The target is a polyketide cyclase/dehydrase/lipid transport protein from Actinomycetes, and the binder is a nanobody, a single antibody domain whose three loops, CDR1 to CDR3, usually do most of the contacting.

Target: MTRDSRHISVTIERPAADVYTYAADPSNLPQWAAGLANSAVEFDDGEWVAESPMGRVRVSFARRNDFGVLDHTVTLPSGESVFNPLRVISYGDSCEVVFTVRRRPSMTEAEFDSDADAVSRDLASLKRRCEAH

Starting binder: EVQLVESGGGLVQTGDSLRLSCAASGSISRINMMAWFRQAPGKQRELVARVTYLGNADYADFAKVRFTISRDTAKQTVYLQMSSLRPEDTAVYYCAVLTLAKTYWGQGTQVTVSS

The two are predicted to dock like this:
């Protein structure tokens, strides 16, 4: 079976350690990850939790690490989960940030393109915020 | 900012069908849920149906047989196909989108089902 993945990346003109520290900080996530708006998100038993009229959303990140791993799992109120590989990769005095978007069997090509575009916008936002400081 | 625009409401007779649509403008996080809620006069707003970004749909008990929720993720649009409408379905129907931390609401569209 051919894997349907897209590896969407951005180069950030800042050291990998600095980018990781910014991106891994819970207080910064709503600023660049459009899906984590700065309200109703609480840290509960090692997870970010948002309550809503539609139920509870949970986001669980990989433990803080020195390998640039920001992999995370989003769990929807239905109990369905989505694993999002996200890496900060050293590149001299700069870094590359890579997000892997995976196509689900039920997704059309247009839906998959839309997912990739949303990720590209989030990575562009992360780049802008890191490079402004 | 995200804006939600509902359409498809109106006055119909018992037994009729209606299709509600809701289009979202602006940037929505890729992981989201879309839903329809309704509010009848003097009652609390209640969930009708929701559908996750992964396509899993859930329905309130009153909606399970007669209503179908669907979405077009590329168009950021959610639909509610309502069949065999009854007077008790009379309500304002609201579109909602849940991102990880924020729920967006539409203005609502009136559905009135006459005897």
């Amino acid at each position: 079976m051919t894997r349907d993945s897209r590896h969407i990346s951005v180069t950030i003109e800042r050291p990998a350690a600095d980018v990781y520290t910014y991106a891994a900080d819970p207080s910064n996530l709503p600023q660049w990850a459009a899906g984590l708006a700065n309200s109703a998100v609480e840290f509960d038993d090692g997870e970010w939790v948002a309550e809503s009229p539609m139920g509870r959303v949970r986001v669980s990140f990989a433990r803080r690490n020195d390998f640039g791993v920001l992999d995370h799992t989003v769990t929807l109120p239905s109990g369905e989960s989505v694993f999002n590989p996200l890496r900060v990769i050293s590149y001299g005095d700069s870094c590359e940030v890579v997000f892997t978007v995976r196509r689900r069997p039920s997704m059309t090509e247009a839906e998959f393109d839309s997912d990739a575009d949303a990720v590209s916008r989030d990575l562009a936002s992360l780049k802008r915020r890191c490079e402004a400081h | 900012e995200v804006q939600l625009v509902e359409s498809g409401g109106g006055l119909v007779q018992t037994g009729d069908s209606l299709r509600l649509s809701c289009a979202a403008s602006g940037s929505i996080s890729r992981i989201n849920m879309m839903a329809w809620f309704r509010q009848a006069p003097g009652k609390q707003r209640e969930l009708v149906a929701r559908v996750t970004y992964l396509g899993n749909a859930d329905y309130a008990d009153f909606a399970k047989v007669r209503f179908t929720i669907s979405r077009d993720t590329a168009k950021q649009t959610v639909y509610l196909q309502m069949s065999s409408l009854r007077p008790e379905d009379t309500a304002v129907y609201y579109c909602a989108v849940l991102t990880l931390a924020k729920t967006y609401w539409g203005q609502g569209t009136q559905v009135t089902v006459s005897s």

Every structure and every binding effect described here is a computed prediction, not a laboratory measurement. Residues are numbered sequentially along each chain, and each design is compared with the incumbent, the best design so far.

The first design carries R30K/L54F. In the starting binder, R30 in CDR1 hydrogen-bonds to the target's N84, forms a salt bridge with D115 and packs against F99. L54 in CDR2 lies against the target's E80, V82 and R104. The double mutant is predicted to bind far more weakly, and the starting binder remains the incumbent. The model finds no pose it can trust, so there are no new contacts to read. Lysine keeps the positive charge but has fewer hydrogen-bonding groups than arginine, which may matter beside N84 and D115, though L54F could equally be to blame.

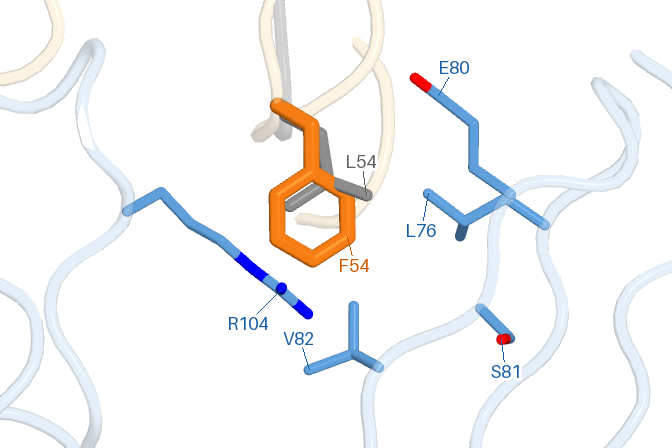
L54F, in orange over the old side chain in gray, near the target's L76, E80, S81, V82 and R104 in blue, with the variant laid onto the earlier design's pose. Only one of the repeated predictions is pictured each time, with dashes for its possible hydrogen bonds; a bond that most other predictions lack is treated as absent in the text.

The next design goes back to the starting binder and makes M33L/A35I, both in CDR1. M33 packs on the target's M54 and P77, and A35 also rests against M54. Together the mutations are expected to reduce affinity greatly, so the incumbent stays. Again no reliable pose emerges. Leucine is shorter and less flexible than methionine and may fill the space by M54 and P77 less well, but the pair cannot be separated here.

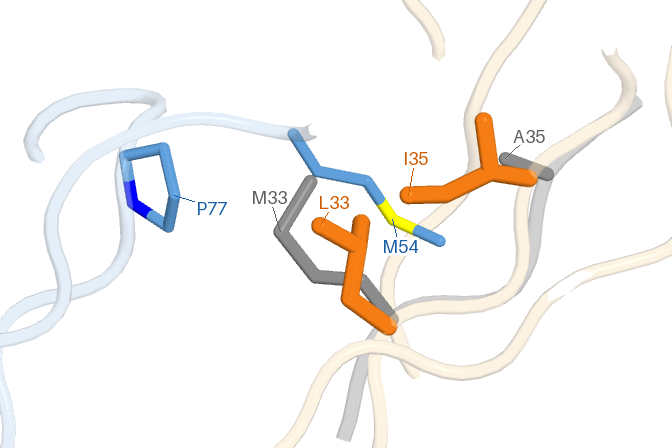
M33L/A35I beside the target's M54 and P77, laid onto the earlier design's pose.

T52V/Y53I changes two neighbors in CDR2. T52 packs on the target's L76 and hydrogen-bonds to E80, while the ring of Y53 lies against V82 and M107. This design is predicted to be much worse at binding, and the incumbent is unchanged. The interface is not modelled with confidence. Valine is close to threonine in size but has no hydroxyl, so losing the hydrogen bond to E80 is a plausible part of the harm; the loss of the tyrosine ring may be another.

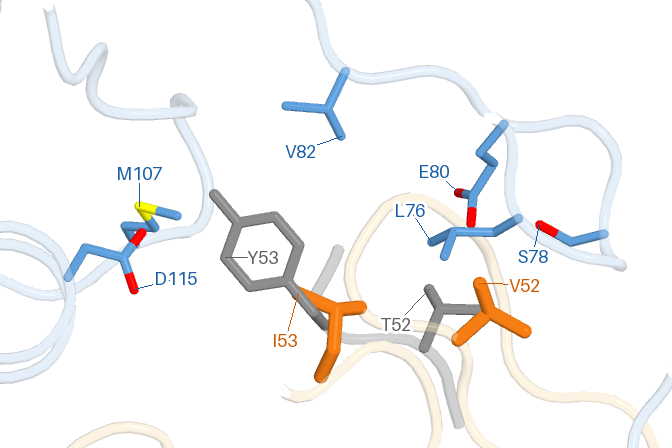
T52V/Y53I near the target's L76, S78, E80, V82, M107 and D115, laid onto the earlier design's pose.

N32Y/A35I returns to CDR1. N32 has no steady contact with the target, and A35 touches M54. The pair is expected to enhance affinity by a large margin, and this design becomes the incumbent. Y32 now packs on the target's V74, L76 and V82 and hydrogen-bonds to N84; I35 still packs on M54. The whole pose shifts. I31 gives up its packing on V74 and V82, and R30 its packing on D115, while S27 packs on R121, the backbone of I28 hydrogen-bonds to R121, and S29 hydrogen-bonds to D122. A tyrosine offers both a ring for the aliphatic patch and a hydroxyl for N84, which probably helps, although I35 arrives with it and may contribute.

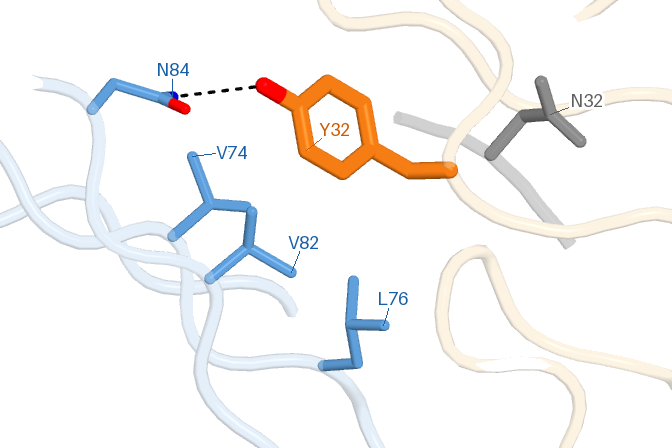
N32Y beside the target's V74, L76, V82 and N84.

Y53N/V97Y is built on that new incumbent. In the shifted pose, Y53 packs on the target's V82, R104 and D115, its side chain hydrogen-bonds to D115, and its backbone hydrogen-bonds to R104. V97 in CDR3 only grazes M54. The double mutant is predicted to be strongly harmful, and it is not carried forward. No dependable pose is found. Asparagine is polar and much smaller than tyrosine, so it can cover less of V82, but the bulky new Y97 may be just as disruptive.

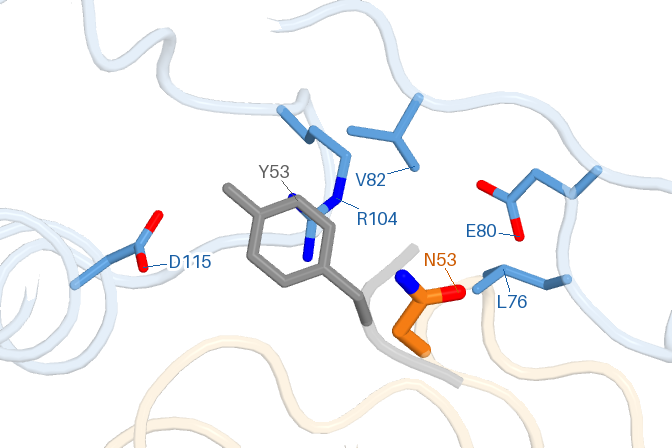
Y53N near the target's L76, E80, V82, R104 and D115.

I28E/Y32S alters two CDR1 residues. The backbone of I28 hydrogen-bonds to the target's R121, and Y32 covers V74, L76 and V82 while bonding to N84. The design is expected to bind far worse, so the incumbent holds. The model cannot place it with confidence. Serine has no ring to lay over the three aliphatic residues, which is a likely reason; the effect of I28E is not isolated.

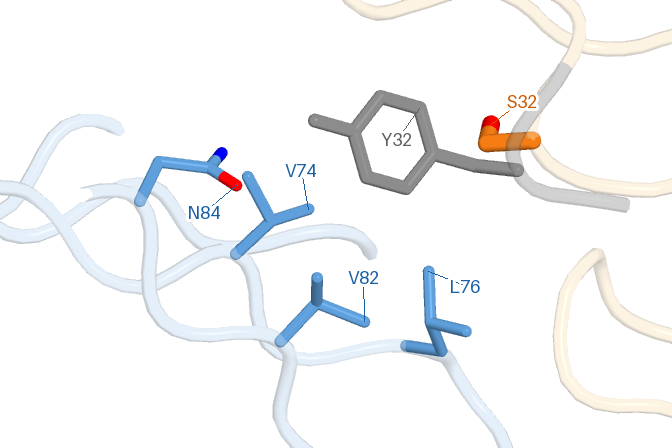
Y32S near the target's V74, L76, V82 and N84, laid onto the earlier design's pose.

I28R/T103M pairs CDR1 with CDR3. I28 holds its backbone hydrogen bond to the target's R121, and T103 packs on M54. Computed binding drops sharply, and the incumbent stays. This time a pose is available. M103 packs on P53 and M54, and the binder's F37, L47 and R50 also gather against M54, while L98 leaves it. At the other end, R28 makes only faint contact with A118, R121 and D122, and S27 no longer packs on R121. The extra contacts around M54 evidently do not compensate in the model, perhaps because the CDR1 anchoring at R121 is lost.

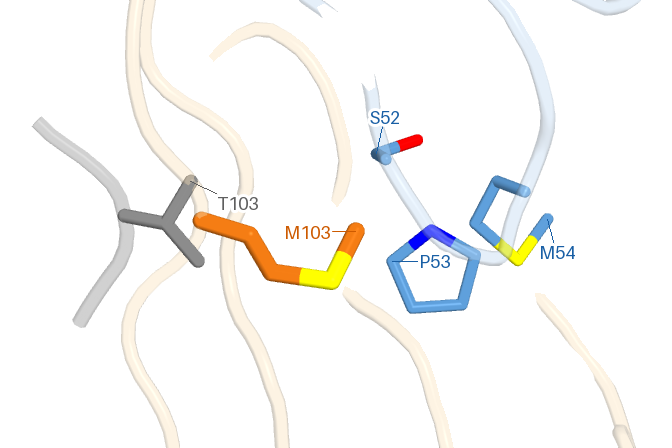
T103M near the target's S52, P53 and M54.

T52A/L98I touches CDR2 and CDR3. T52 packs on the target's L76 and E80 and hydrogen-bonds to E80; L98 packs on M54. The pair is predicted to hurt badly, leaving the incumbent in place. No trustworthy interface is produced. Alanine, like valine at this position earlier, cannot make the hydrogen bond to E80, a reasonable suspect, though L98I may share the blame.

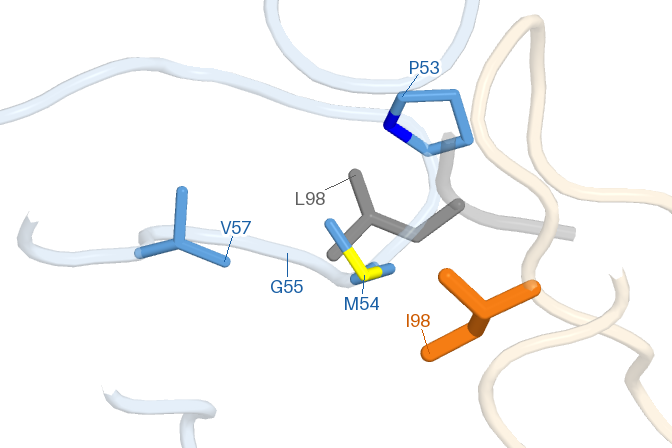
L98I near the target's P53, M54, G55 and V57.

A96F/A101T keeps to CDR3. A96 just brushes the target's M54, and A101 pairs with G35, backbone to backbone. This design is predicted to bind more weakly, a plain loss rather than a collapse, and the incumbent remains. T101 keeps the backbone pairing with G35. F96 now packs on M54, joined by F37, while L98 and T103 lose their contact there. The large ring may simply displace neighbors from M54 instead of adding to them.

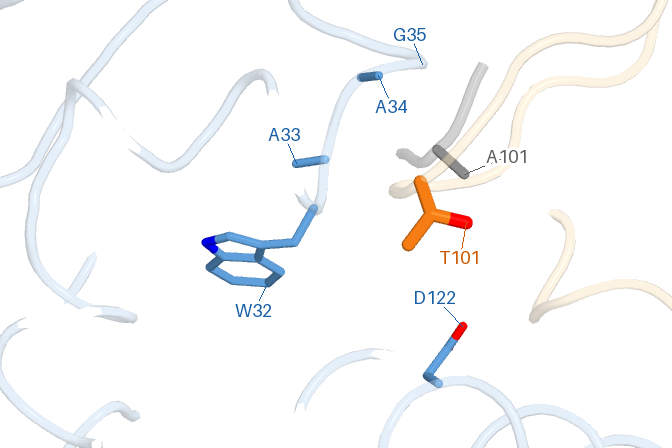
A101T near the target's W32, A33, A34, G35 and D122.

Y53V/T99S revisits CDR2 and adds a CDR3 change. Y53 still packs on the target's V82, R104 and D115, with a side-chain hydrogen bond to D115 and a backbone one to R104. T99 has no steady contact. The pair is predicted to be helpful, and the design becomes the incumbent. V53 keeps only the backbone hydrogen bond to R104, and S99 barely reaches G35. Meanwhile R30 packs on D115, A118 and V119, and the binder's R71 no longer sits close to the like-charged R104. The smaller valine may leave R30 more room near D115, but the contribution of T99S is unknown.

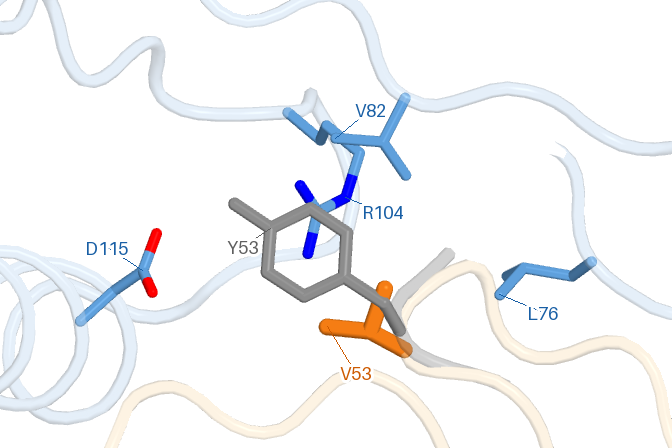
Y53V near the target's L76, V82, R104 and D115.

S27K/L98F changes one residue in CDR1 and one in CDR3. S27 packs on the target's R121, and L98 packs on M54. The design is expected to improve affinity, and it takes over as the incumbent. F98 packs on both M54 and V57, and K27 stays against R121 despite the matching charge. One backbone hydrogen bond between L100 and the target's A34 disappears. The wider reach of phenylalanine over apolar surface is a likely benefit; nothing in the contacts shows what K27 adds.

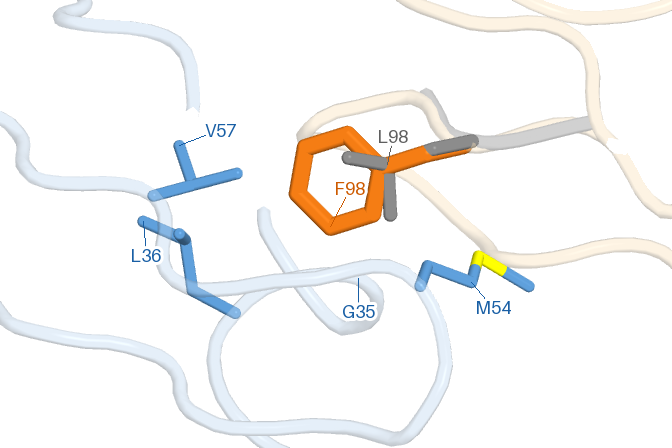
L98F near the target's G35, L36, M54 and V57.

M33Y/Y104N follows. M33 packs on the target's M54 and P77, and Y104 in CDR3 makes only a light contact with M54. The double mutant is predicted to be very harmful, and the incumbent is kept. No confident placement results. Tyrosine is bulkier and more rigid than methionine, so it may not fit the same space, but Y104N is not tested separately.

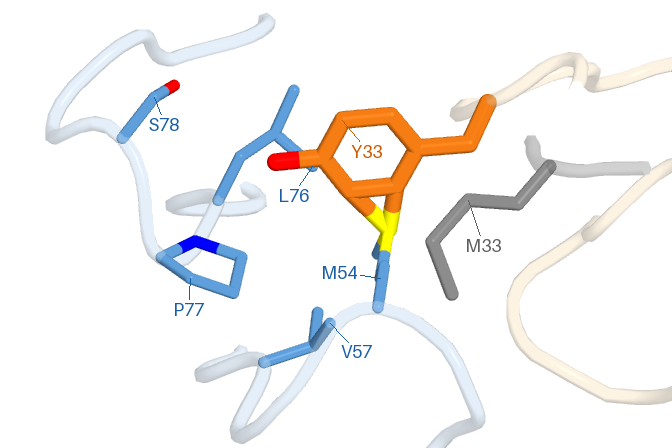
M33Y near the target's M54, V57, L76, P77 and S78.

R30L/R50T removes two positive charges. R30 bonds to the target's N84, forms the salt bridge with D115 and packs on F99, A118 and V119. R50 in CDR2 packs on P77, and its side chain hydrogen-bonds to the backbone of M54. Affinity is expected to fall steeply, so the incumbent survives. The model offers no convincing pose. Leucine can neither pair with the acidic D115 nor hydrogen-bond to N84, which probably counts, alongside whatever R50T costs.

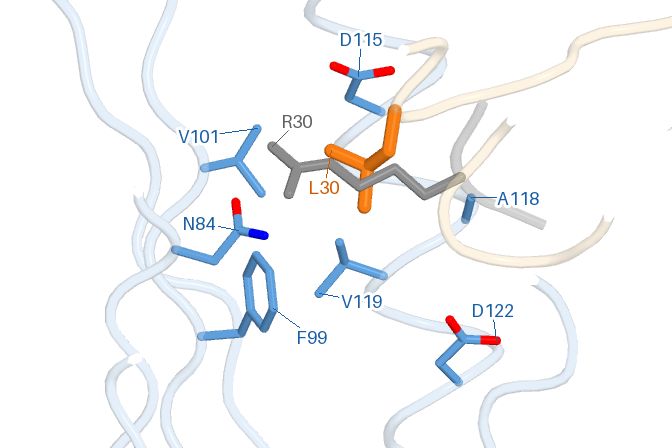
R30L near the target's N84, F99, V101, D115, A118, V119 and D122.

S29V/I35V trims CDR1. S29 hydrogen-bonds to the target's D122, and I35 packs on M54. This design is predicted to bind much worse, and the incumbent does not change. Its interface cannot be modelled reliably. Valine has no hydroxyl for D122, a plausible cause, while the slightly smaller V35 may also matter.

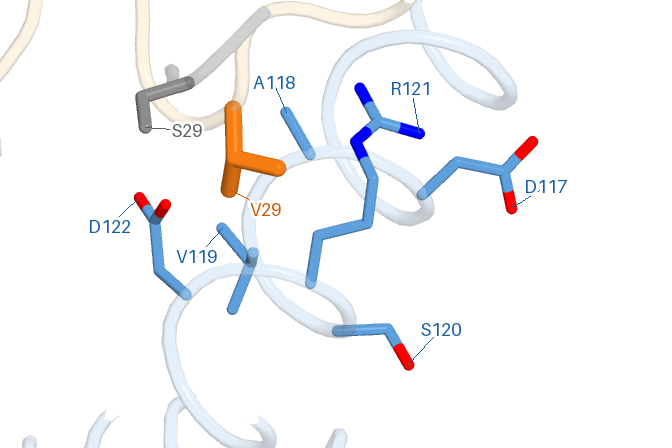
S29V near the target's D117, A118, V119, S120, R121 and D122, laid onto the earlier design's pose.

L100P/Y104H alters CDR3. L100 pairs backbone to backbone with the target's G35 and L36 and packs on V74; Y104 grazes M54. The result is predicted to be severely damaging, and the incumbent stands. The pose shifts: P100 packs on L36 and its backbone hydrogen-bonds to S39, while H104 has no steady contact. K27 and I28 let go of R121, and S29 trades D122 for S114. Proline lacks the backbone N-H of other residues, so it is a poor substitute where backbone pairing matters.

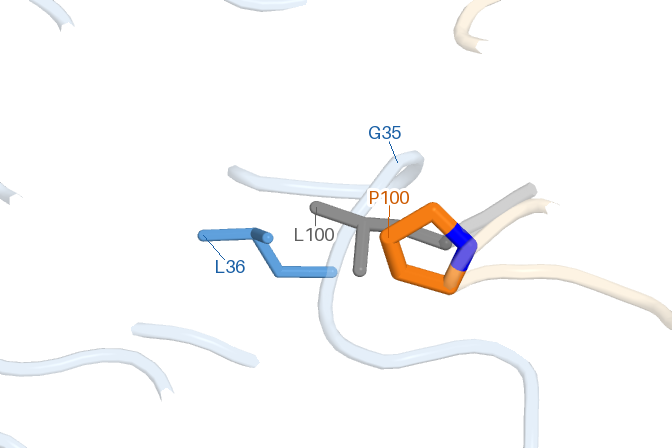
L100P near the target's G35 and L36, with the old binder laid onto the new pose.

V53I/L54G works on CDR2. V53 offers the target's R104 a backbone hydrogen bond, and L54 packs on E80, V82 and R104. The pair is predicted to be harmless, with binding about level, and the incumbent is retained. I53 packs on R104 and M107, and the backbone of G54 hydrogen-bonds to E80 and S106. The packing lost with L54 may be offset by these new contacts.

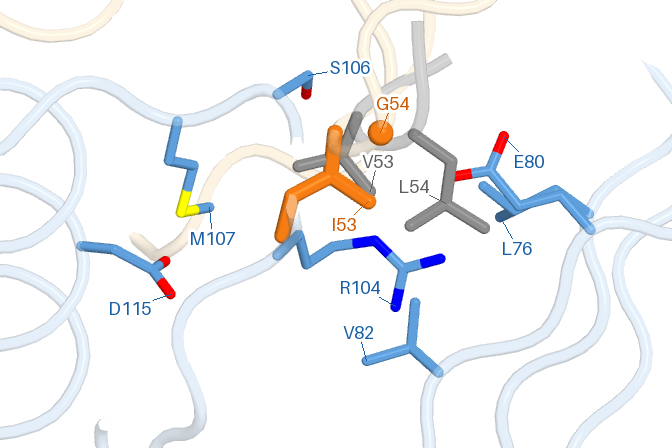
V53I/L54G near the target's L76, E80, V82, R104, S106, M107 and D115.

The best design overall is therefore the one that brought in S27K/L98F. It also carries N32Y/A35I and Y53V/T99S, is predicted to bind far more tightly than the starting binder, and has a confidently modelled interface.

Final binder: EVQLVESGGGLVQTGDSLRLSCAASGKISRIYMMIWFRQAPGKQRELVARVTVLGNADYADFAKVRFTISRDTAKQTVYLQMSSLRPEDTAVYYCAVFSLAKTYWGQGTQVTVSS

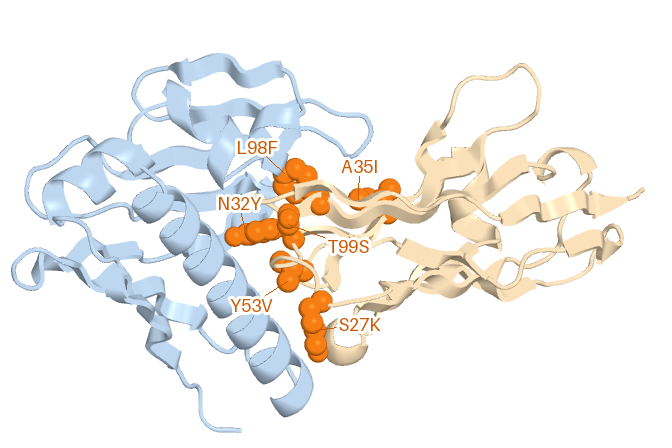
The whole final complex, with the target in pale blue, the binder in pale orange and the side chains that differ from the start as orange spheres.

For this target, the predictions favor a binder whose CDR1 does much of the work. Position 32 wants an aromatic residue with a hydroxyl: tyrosine covers V74, L76 and V82 and reaches N84. Position 30 wants arginine, facing D115 and N84; lysine and leucine both appear in failed pairs. Position 29 seems to need a small hydroxyl side chain for D122, and position 28 is best left as isoleucine, since both charged replacements came with large losses. Around M54, the favored set is methionine at 33, isoleucine at 35 and phenylalanine at 98, with R50 holding the backbone of M54.

In CDR2, threonine at 52 looks important for E80, as valine and alanine both coincide with collapse. Position 53 accepts valine, and isoleucine when paired with G54, so a large ring is not required there. In CDR3, L100 should keep its backbone free to pair with G35 and L36, which argues against proline. Bulk added at 96 or 103 gains contact with M54 without any predicted benefit. Most of these mutations were tried in pairs, so each single-residue lesson is a well-founded suspicion, not a proven cause.